User: The target is a PPM-type phosphatase domain-containing protein from Streptomyces.

Target sequence: MFADRARLLMAQVSLALAVRARPADGARHGGDVCDAVLTPAGPRLILCDVKGHGPDAAALAAAVRAFFRHTAATEADPVRVVRTLDARLSPALGTEDFVTCLLADLRPDEVRLVNCGHPPPLRAGRRLRPLAPPDPSPPLGLAPDPKLQRAPLLPDERLLLHTDGLTEARNHDGAFFPLDRNVLAALNAPTLNQALDRLLDLLHRHTGRPTTADDLTLILMQPVAAARTAPSSGLAGPGPQCPDPHGRL

Starting nanobody, numbered sequentially along the chain: QVQLVESGGGLVQAGDSLRLACAASGIIFSLIEVGWFRQAPGKEREYIARIDPGDGSTYYADSVKGRYTISRDNAKNTAYLQMNSLKPEDTANYYCAALSITLRGGIYYLGNYWGQGTQVTVSS

Reply: All structures and changes in binding described here are computed, not measured.

User: What does Leu110→Asp/Asn112→Tyr do to the nanobody? In CDR3, Leu110 touches target Leu17 and Pro43 and pairs backbones with Leu15, while Asn112 hydrogen-bonds to target Val13.

Reply: Predicted binding is much weaker, so the starting design remains the current lead. The mutant has no reliable placement. Burying a carboxylate among nonpolar residues is a plausible cost, though the bulky tyrosine may also contribute.

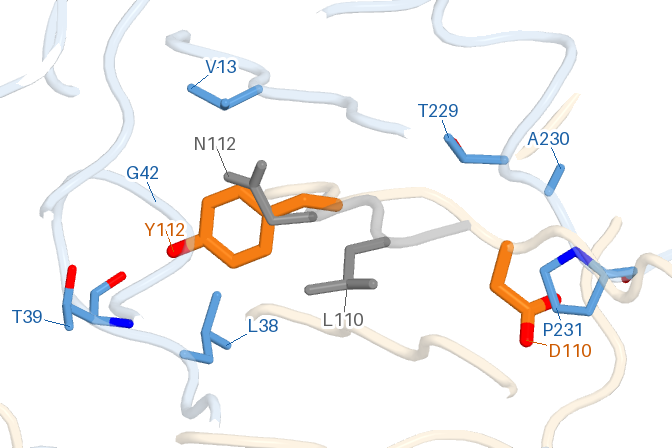
Leu110→Asp/Asn112→Tyr overlaid on the earlier pose near target Val13 and Leu38, with old side chains gray, new ones orange and target residues blue. Here and below, any dashes link polar atoms that lie close in one sampled model; some don't hold up in repeat predictions, and the text doesn't count them.

User: And Leu110→Ile alone, at that same spot beside target Leu17 and Pro43?

Reply: It is expected to help, and becomes the current lead. Ile110 keeps the Leu15 backbone bond and the Leu17 contact but loses Pro43. Elsewhere, nanobody Glu33 and Tyr113 gain bonds to the target backbone, so the benefit may come from how the whole interface settles.

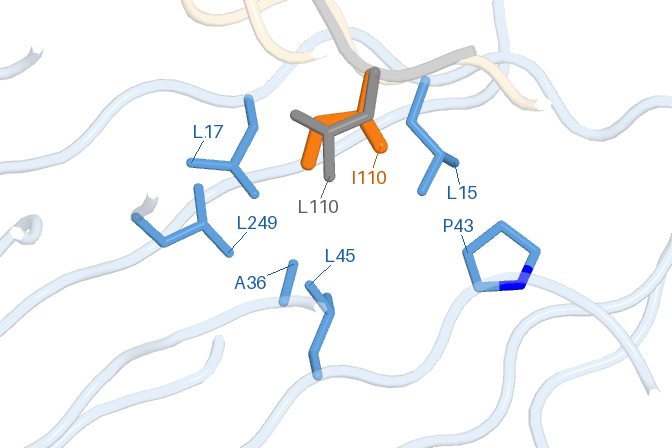
Leu110→Ile beside target Leu15, Leu17 and Pro43.

User: What about Thr102→His/Leu103→Tyr in CDR3? Thr102 rests on target Pro231, and Leu103 only grazes target Leu235 and Ala236.

Reply: This mutant outperforms the current lead in silico and replaces it. His102 reaches target Thr229 as well as Pro231. Tyr103 lies against Gly239 and Pro240 and forms a backbone hydrogen bond with Gly237. The rings probably offer more surface to the target's proline-rich tail, though their contributions cannot be separated.

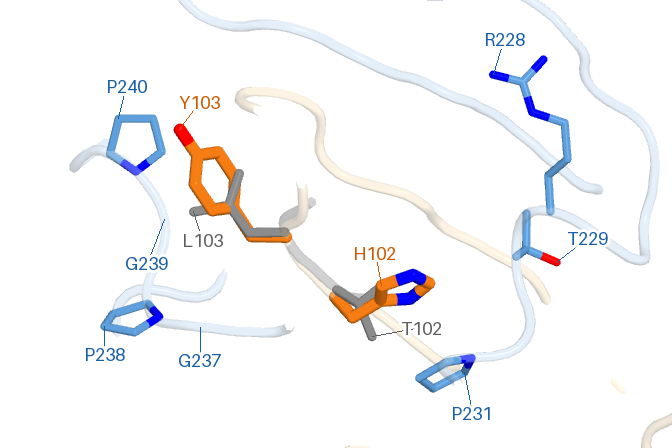
Thr102→His/Leu103→Tyr near target Thr229, Pro231 and Pro240.

User: How does Ser100→Trp/Asn112→Thr fare? Ser100 lightly brushes target Thr229 and Pro231. Asn112 bonds to the backbone of target Ala11 and Val13 and touches Pro43.

Reply: The predicted effect is negative, and neither mutation is kept. Trp100 bonds to target Thr229 and lies along Ala230 and Pro231, but Thr112 trades its predecessor's hydrogen bonds for a contact with Leu38. That loss may outweigh the added surface.

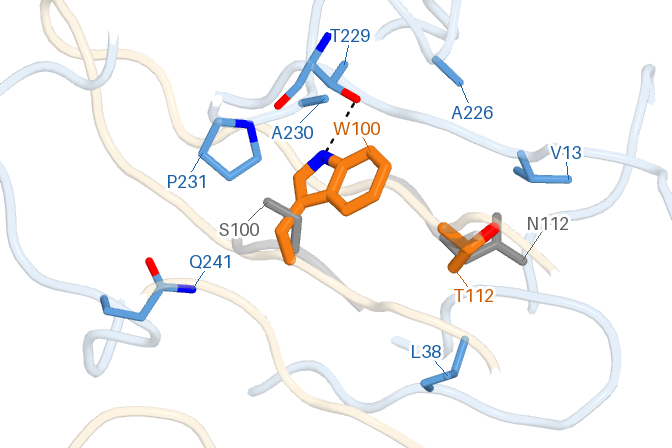
Ser100→Trp/Asn112→Thr near target Val13, Leu38 and Thr229.

User: What happens with Tyr59→Asn/Ile107→Val? Tyr59, in CDR2, leans on target His70, and Ile107, in CDR3, sits against target Ala16 and Leu192.

Reply: Predicted affinity is lower, so the current lead stays. Asn59 finds no lasting partner, and Val107 keeps Ala16 but loses Leu192. Both side chains are smaller, and either could leave a gap in the packing.

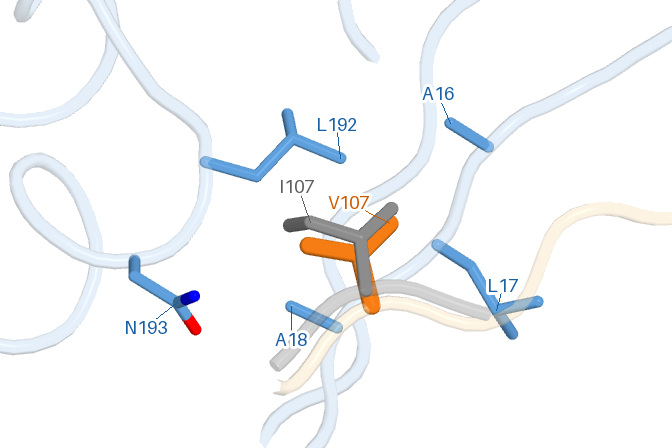
Ile107→Val beside target Ala16 and Leu192.

User: And Ile110→Ser/Tyr113→Ser? Ile110 lies against target Leu17. Tyr113, also in CDR3, touches target Gln12 and hydrogen-bonds to Thr229 and Ala230.

Reply: The pair is expected to hurt badly and is dropped. No dependable complex emerges. Serine is probably too small and polar to cover Leu17, and too short to reach the tyrosine's partners.

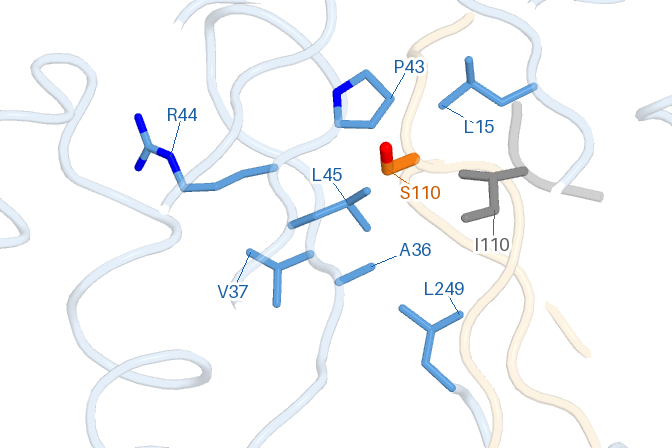
Ile110→Ser overlaid on the earlier pose near target Leu15, Pro43 and Leu45.

User: What about His102→Thr/Ile110→Leu? His102 touches target Thr229 and Pro231, and Ile110 touches Leu17 while pairing with Leu15.

Reply: This mutant underperforms in silico and is set aside. Leu110 keeps both interactions, while Thr102 holds only Pro231. Nanobody Glu33 and Arg45 also lose bonds to the target backbone. The lost Thr229 contact may matter, but neither reversal can be singled out.

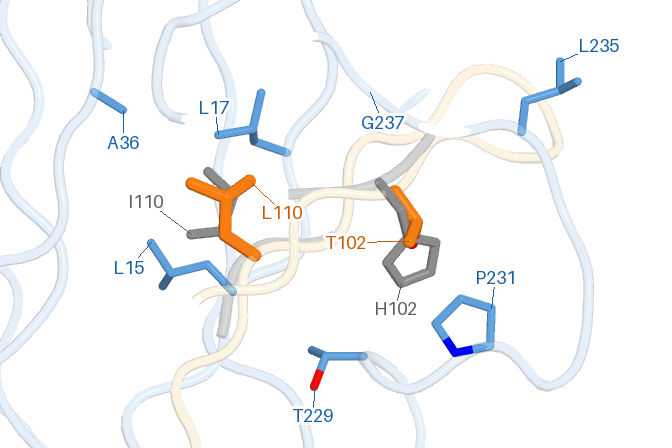
His102→Thr/Ile110→Leu near target Leu17, Thr229 and Pro231.

User: How about Leu99→Phe/Tyr108→Arg in CDR3? Leu99 nestles against target Val37, Leu38 and Pro43. Tyr108 pairs backbones with target Leu17 and touches Val19, Pro240 and Leu249.

Reply: The predicted effect is strongly negative, leaving the current lead in place. The binding mode becomes uncertain. Phenylalanine may crowd its site, and arginine brings a charge to a largely nonpolar patch.

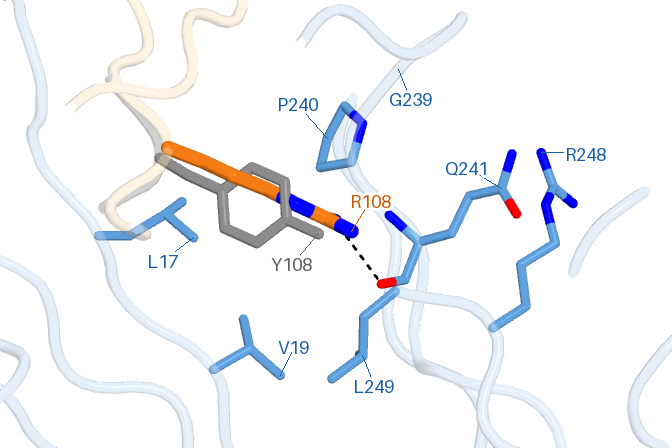
Tyr108→Arg beside target Leu17, Val19 and Pro240.

User: And Leu99→Ile/Gly106→Leu? Leu99 has those same neighbors, while Gly106, in CDR3, just skims target Ala18 and Asn193.

Reply: Predicted binding is far weaker, with no trustworthy pose, so both are discarded. Position 99 may be sensitive to shape, since isoleucine branches closer to the backbone. Alternatively, the loop may need glycine's flexibility or small size at 106.

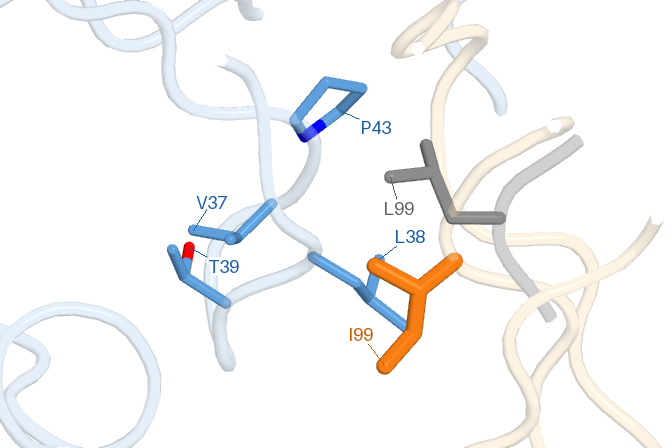
Leu99→Ile overlaid on the earlier pose near target Val37, Leu38 and Pro43.

User: What does Ala98→Gly/Ile107→Phe do? Ala98, early in CDR3, has only marginal contact with target Leu38, and Ile107 meets target Ala16 and Leu192.

Reply: It underperforms by a wide margin in silico and is not kept. The nanobody cannot be placed with confidence. The ring may not fit between the target's strand and helix, or glycine may loosen the base of the loop.

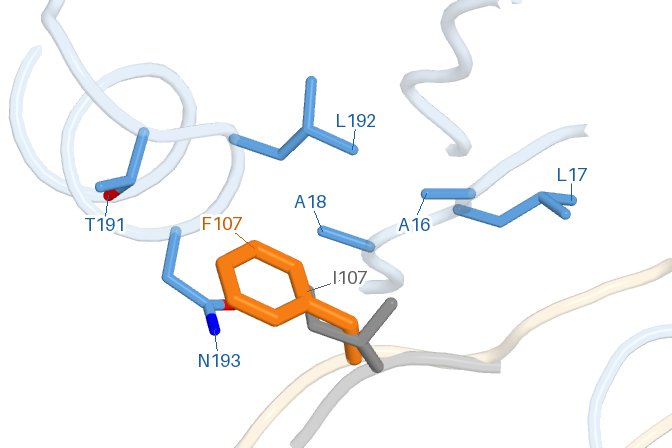
Ala98 is not drawn; Ile107→Phe appears beside target Ala16, Ala18 and Leu192.

User: What about His102→Thr/Ile107→Gly? These residues cover target Thr229 and Pro231, and Ala16 and Leu192, respectively.

Reply: Predicted affinity is much lower, and the current lead is unchanged. No convincing complex forms. Earlier designs with Thr102 do dock, so suspicion falls mainly on removing the nonpolar side chain at 107, although this pair does not isolate it.

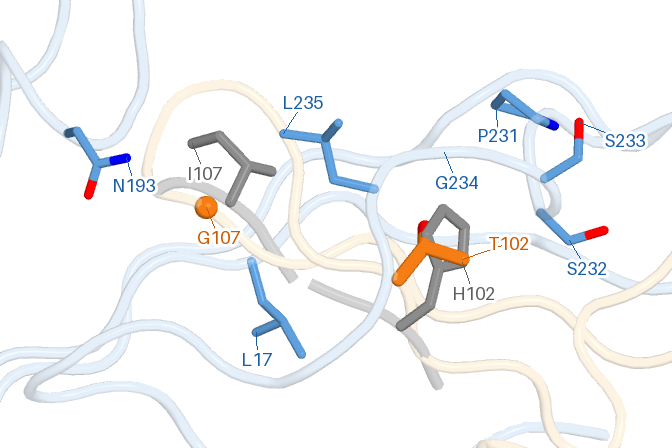
His102→Thr/Ile107→Gly near target Leu17, Asn193 and Pro231.

User: And Ile110→Leu/Asn112→Asp? Ile110 contacts target Leu15 and Leu17, and Asn112 contacts target Ala11, Val13 and Pro43.

Reply: Predicted binding is stronger, making this the current lead. Leu110 keeps its strand contacts and adds Pro43. Asp112 retains the Val13 bonds and the Pro43 contact, but loses Ala11. Aspartate has nearly asparagine's shape and may accept a backbone hydrogen bond more strongly. Since isoleucine is favored at 110 earlier, Asp112 is a plausible source of the gain, but it is not tested alone.

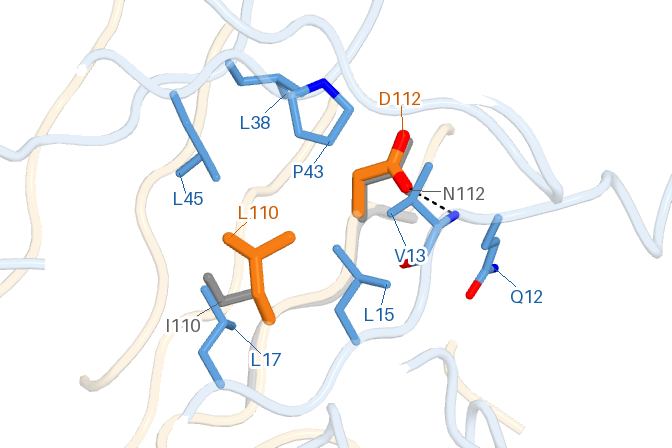
Ile110→Leu/Asn112→Asp near target Val13, Leu17 and Pro43.

User: What happens with Ile107→Glu? The isoleucine now touches target Ala16, Ala18 and Leu192.

Reply: This single mutation is expected to hurt greatly and is rejected. Glu107 makes only glancing contact with the area, including target Ala16 and Leu192. A carboxylate probably loses water here without finding a compensating partner. Together with the valine, phenylalanine and glycine mutants, this suggests a preference for a nonpolar side chain of isoleucine's size.

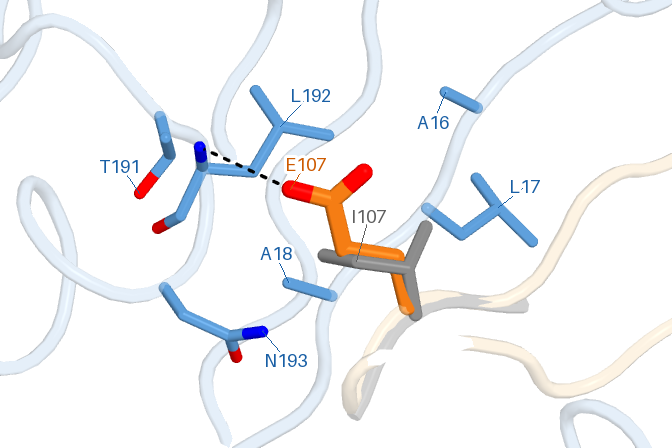
Ile107→Glu beside target Ala16, Leu192 and Asn193.

User: How does Tyr59→Lys/Arg104→Trp fare? Tyr59 lies against target Arg69 and His70. Arg104, in CDR3, is only loosely in touch with target Arg228, Ser232 and Leu235.

Reply: The predicted effect is sharply negative, so neither is carried forward. No pose is credible. Lysine gives up the ring and puts a positive charge near target Arg69, while tryptophan may disturb a loosely contacting stretch of loop. Either could be responsible.

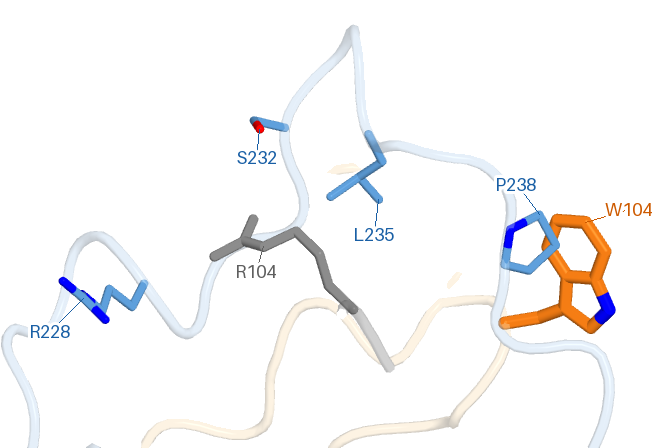
Arg104→Trp overlaid on the earlier pose near target Arg228, Ser232 and Leu235.

User: And Ile101→Tyr? This CDR3 residue touches target Leu249.

Reply: Predicted affinity falls steeply, and Ile101 stays. The mutant lacks a well-defined binding mode. The modest original contact does not explain so large a loss, though the ring might clash or reshape CDR3.

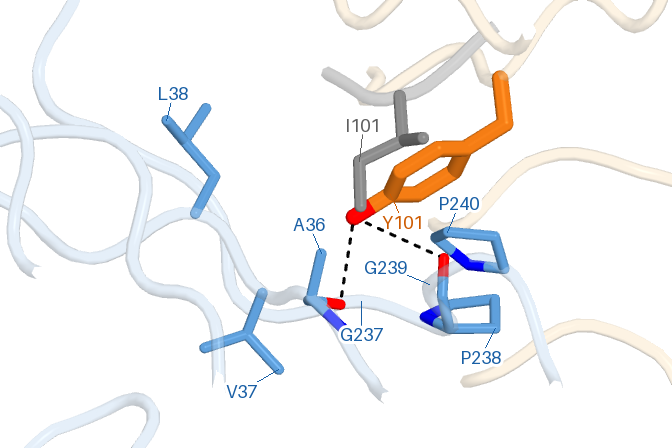
Ile101→Tyr near target Val37, Leu38 and Gly239.

User: What about Tyr113→Ser alone? The tyrosine rests on target Gln12 and bonds to Thr229 and Ala230.

Reply: Predicted binding is far weaker, with no reliable pose, and the tyrosine is retained. Serine has a hydroxyl too, so the ring's reach and packing probably matter. This mutation could by itself account for the earlier Ile110→Ser/Tyr113→Ser result, leaving the effect of Ser110 unresolved.

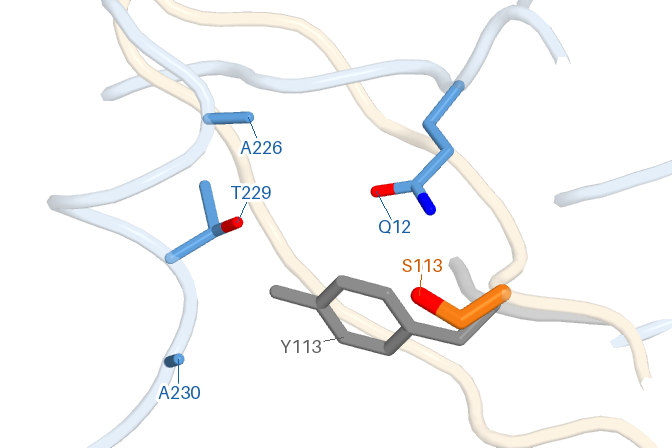
Tyr113→Ser overlaid on the earlier pose near target Gln12, Thr229 and Ala230.

User: Which design comes out best overall?

Reply: The current lead, which carries Thr102→His/Leu103→Tyr/Asn112→Asp, with position 110 back at leucine. Its predicted binding is much stronger than the starting design's, and its interface is modelled with confidence.

Final sequence: QVQLVESGGGLVQAGDSLRLACAASGIIFSLIEVGWFRQAPGKEREYIARIDPGDGSTYYADSVKGRYTISRDNAKNTAYLQMNSLKPEDTANYYCAALSIHYRGGIYYLGDYWGQGTQVTVSS

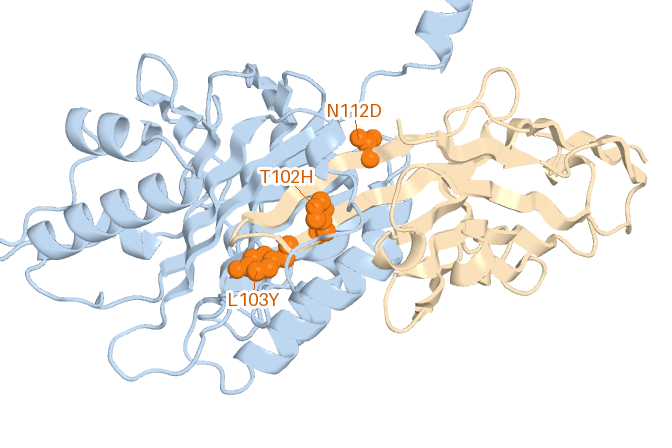
The whole final complex, with the target pale blue, the nanobody pale orange and side chains that differ from the start as orange spheres.

User: What does this target want from a binder?

Reply: The predictions favor a CDR3 that runs along the target's strand, with nanobody Tyr108, Leu110 and Asp112 pairing backbones with target Leu17, Leu15 and Val13. They favor leucine or isoleucine at 110, and aspartate or asparagine at 112.

Single mutations give the clearest support for keeping nanobody Ile107 against target Ala16, Ala18 and Leu192, Ile101 near Leu249, and Tyr113 reaching Thr229 and Ala230. His102 and Tyr103 are favored as a pair against the target's tail. Paired mutations suggest, less firmly, keeping Leu99, Gly106 and the rings of Tyr59 and Tyr108. Framework Phe37 and Tyr47 cover target Pro40, but are not varied.

The predictions argue against putting charges on the nonpolar patches, shrinking the side chains at 107 and 113, and adding aromatic bulk at 101 or, less certainly, at 99 and 107.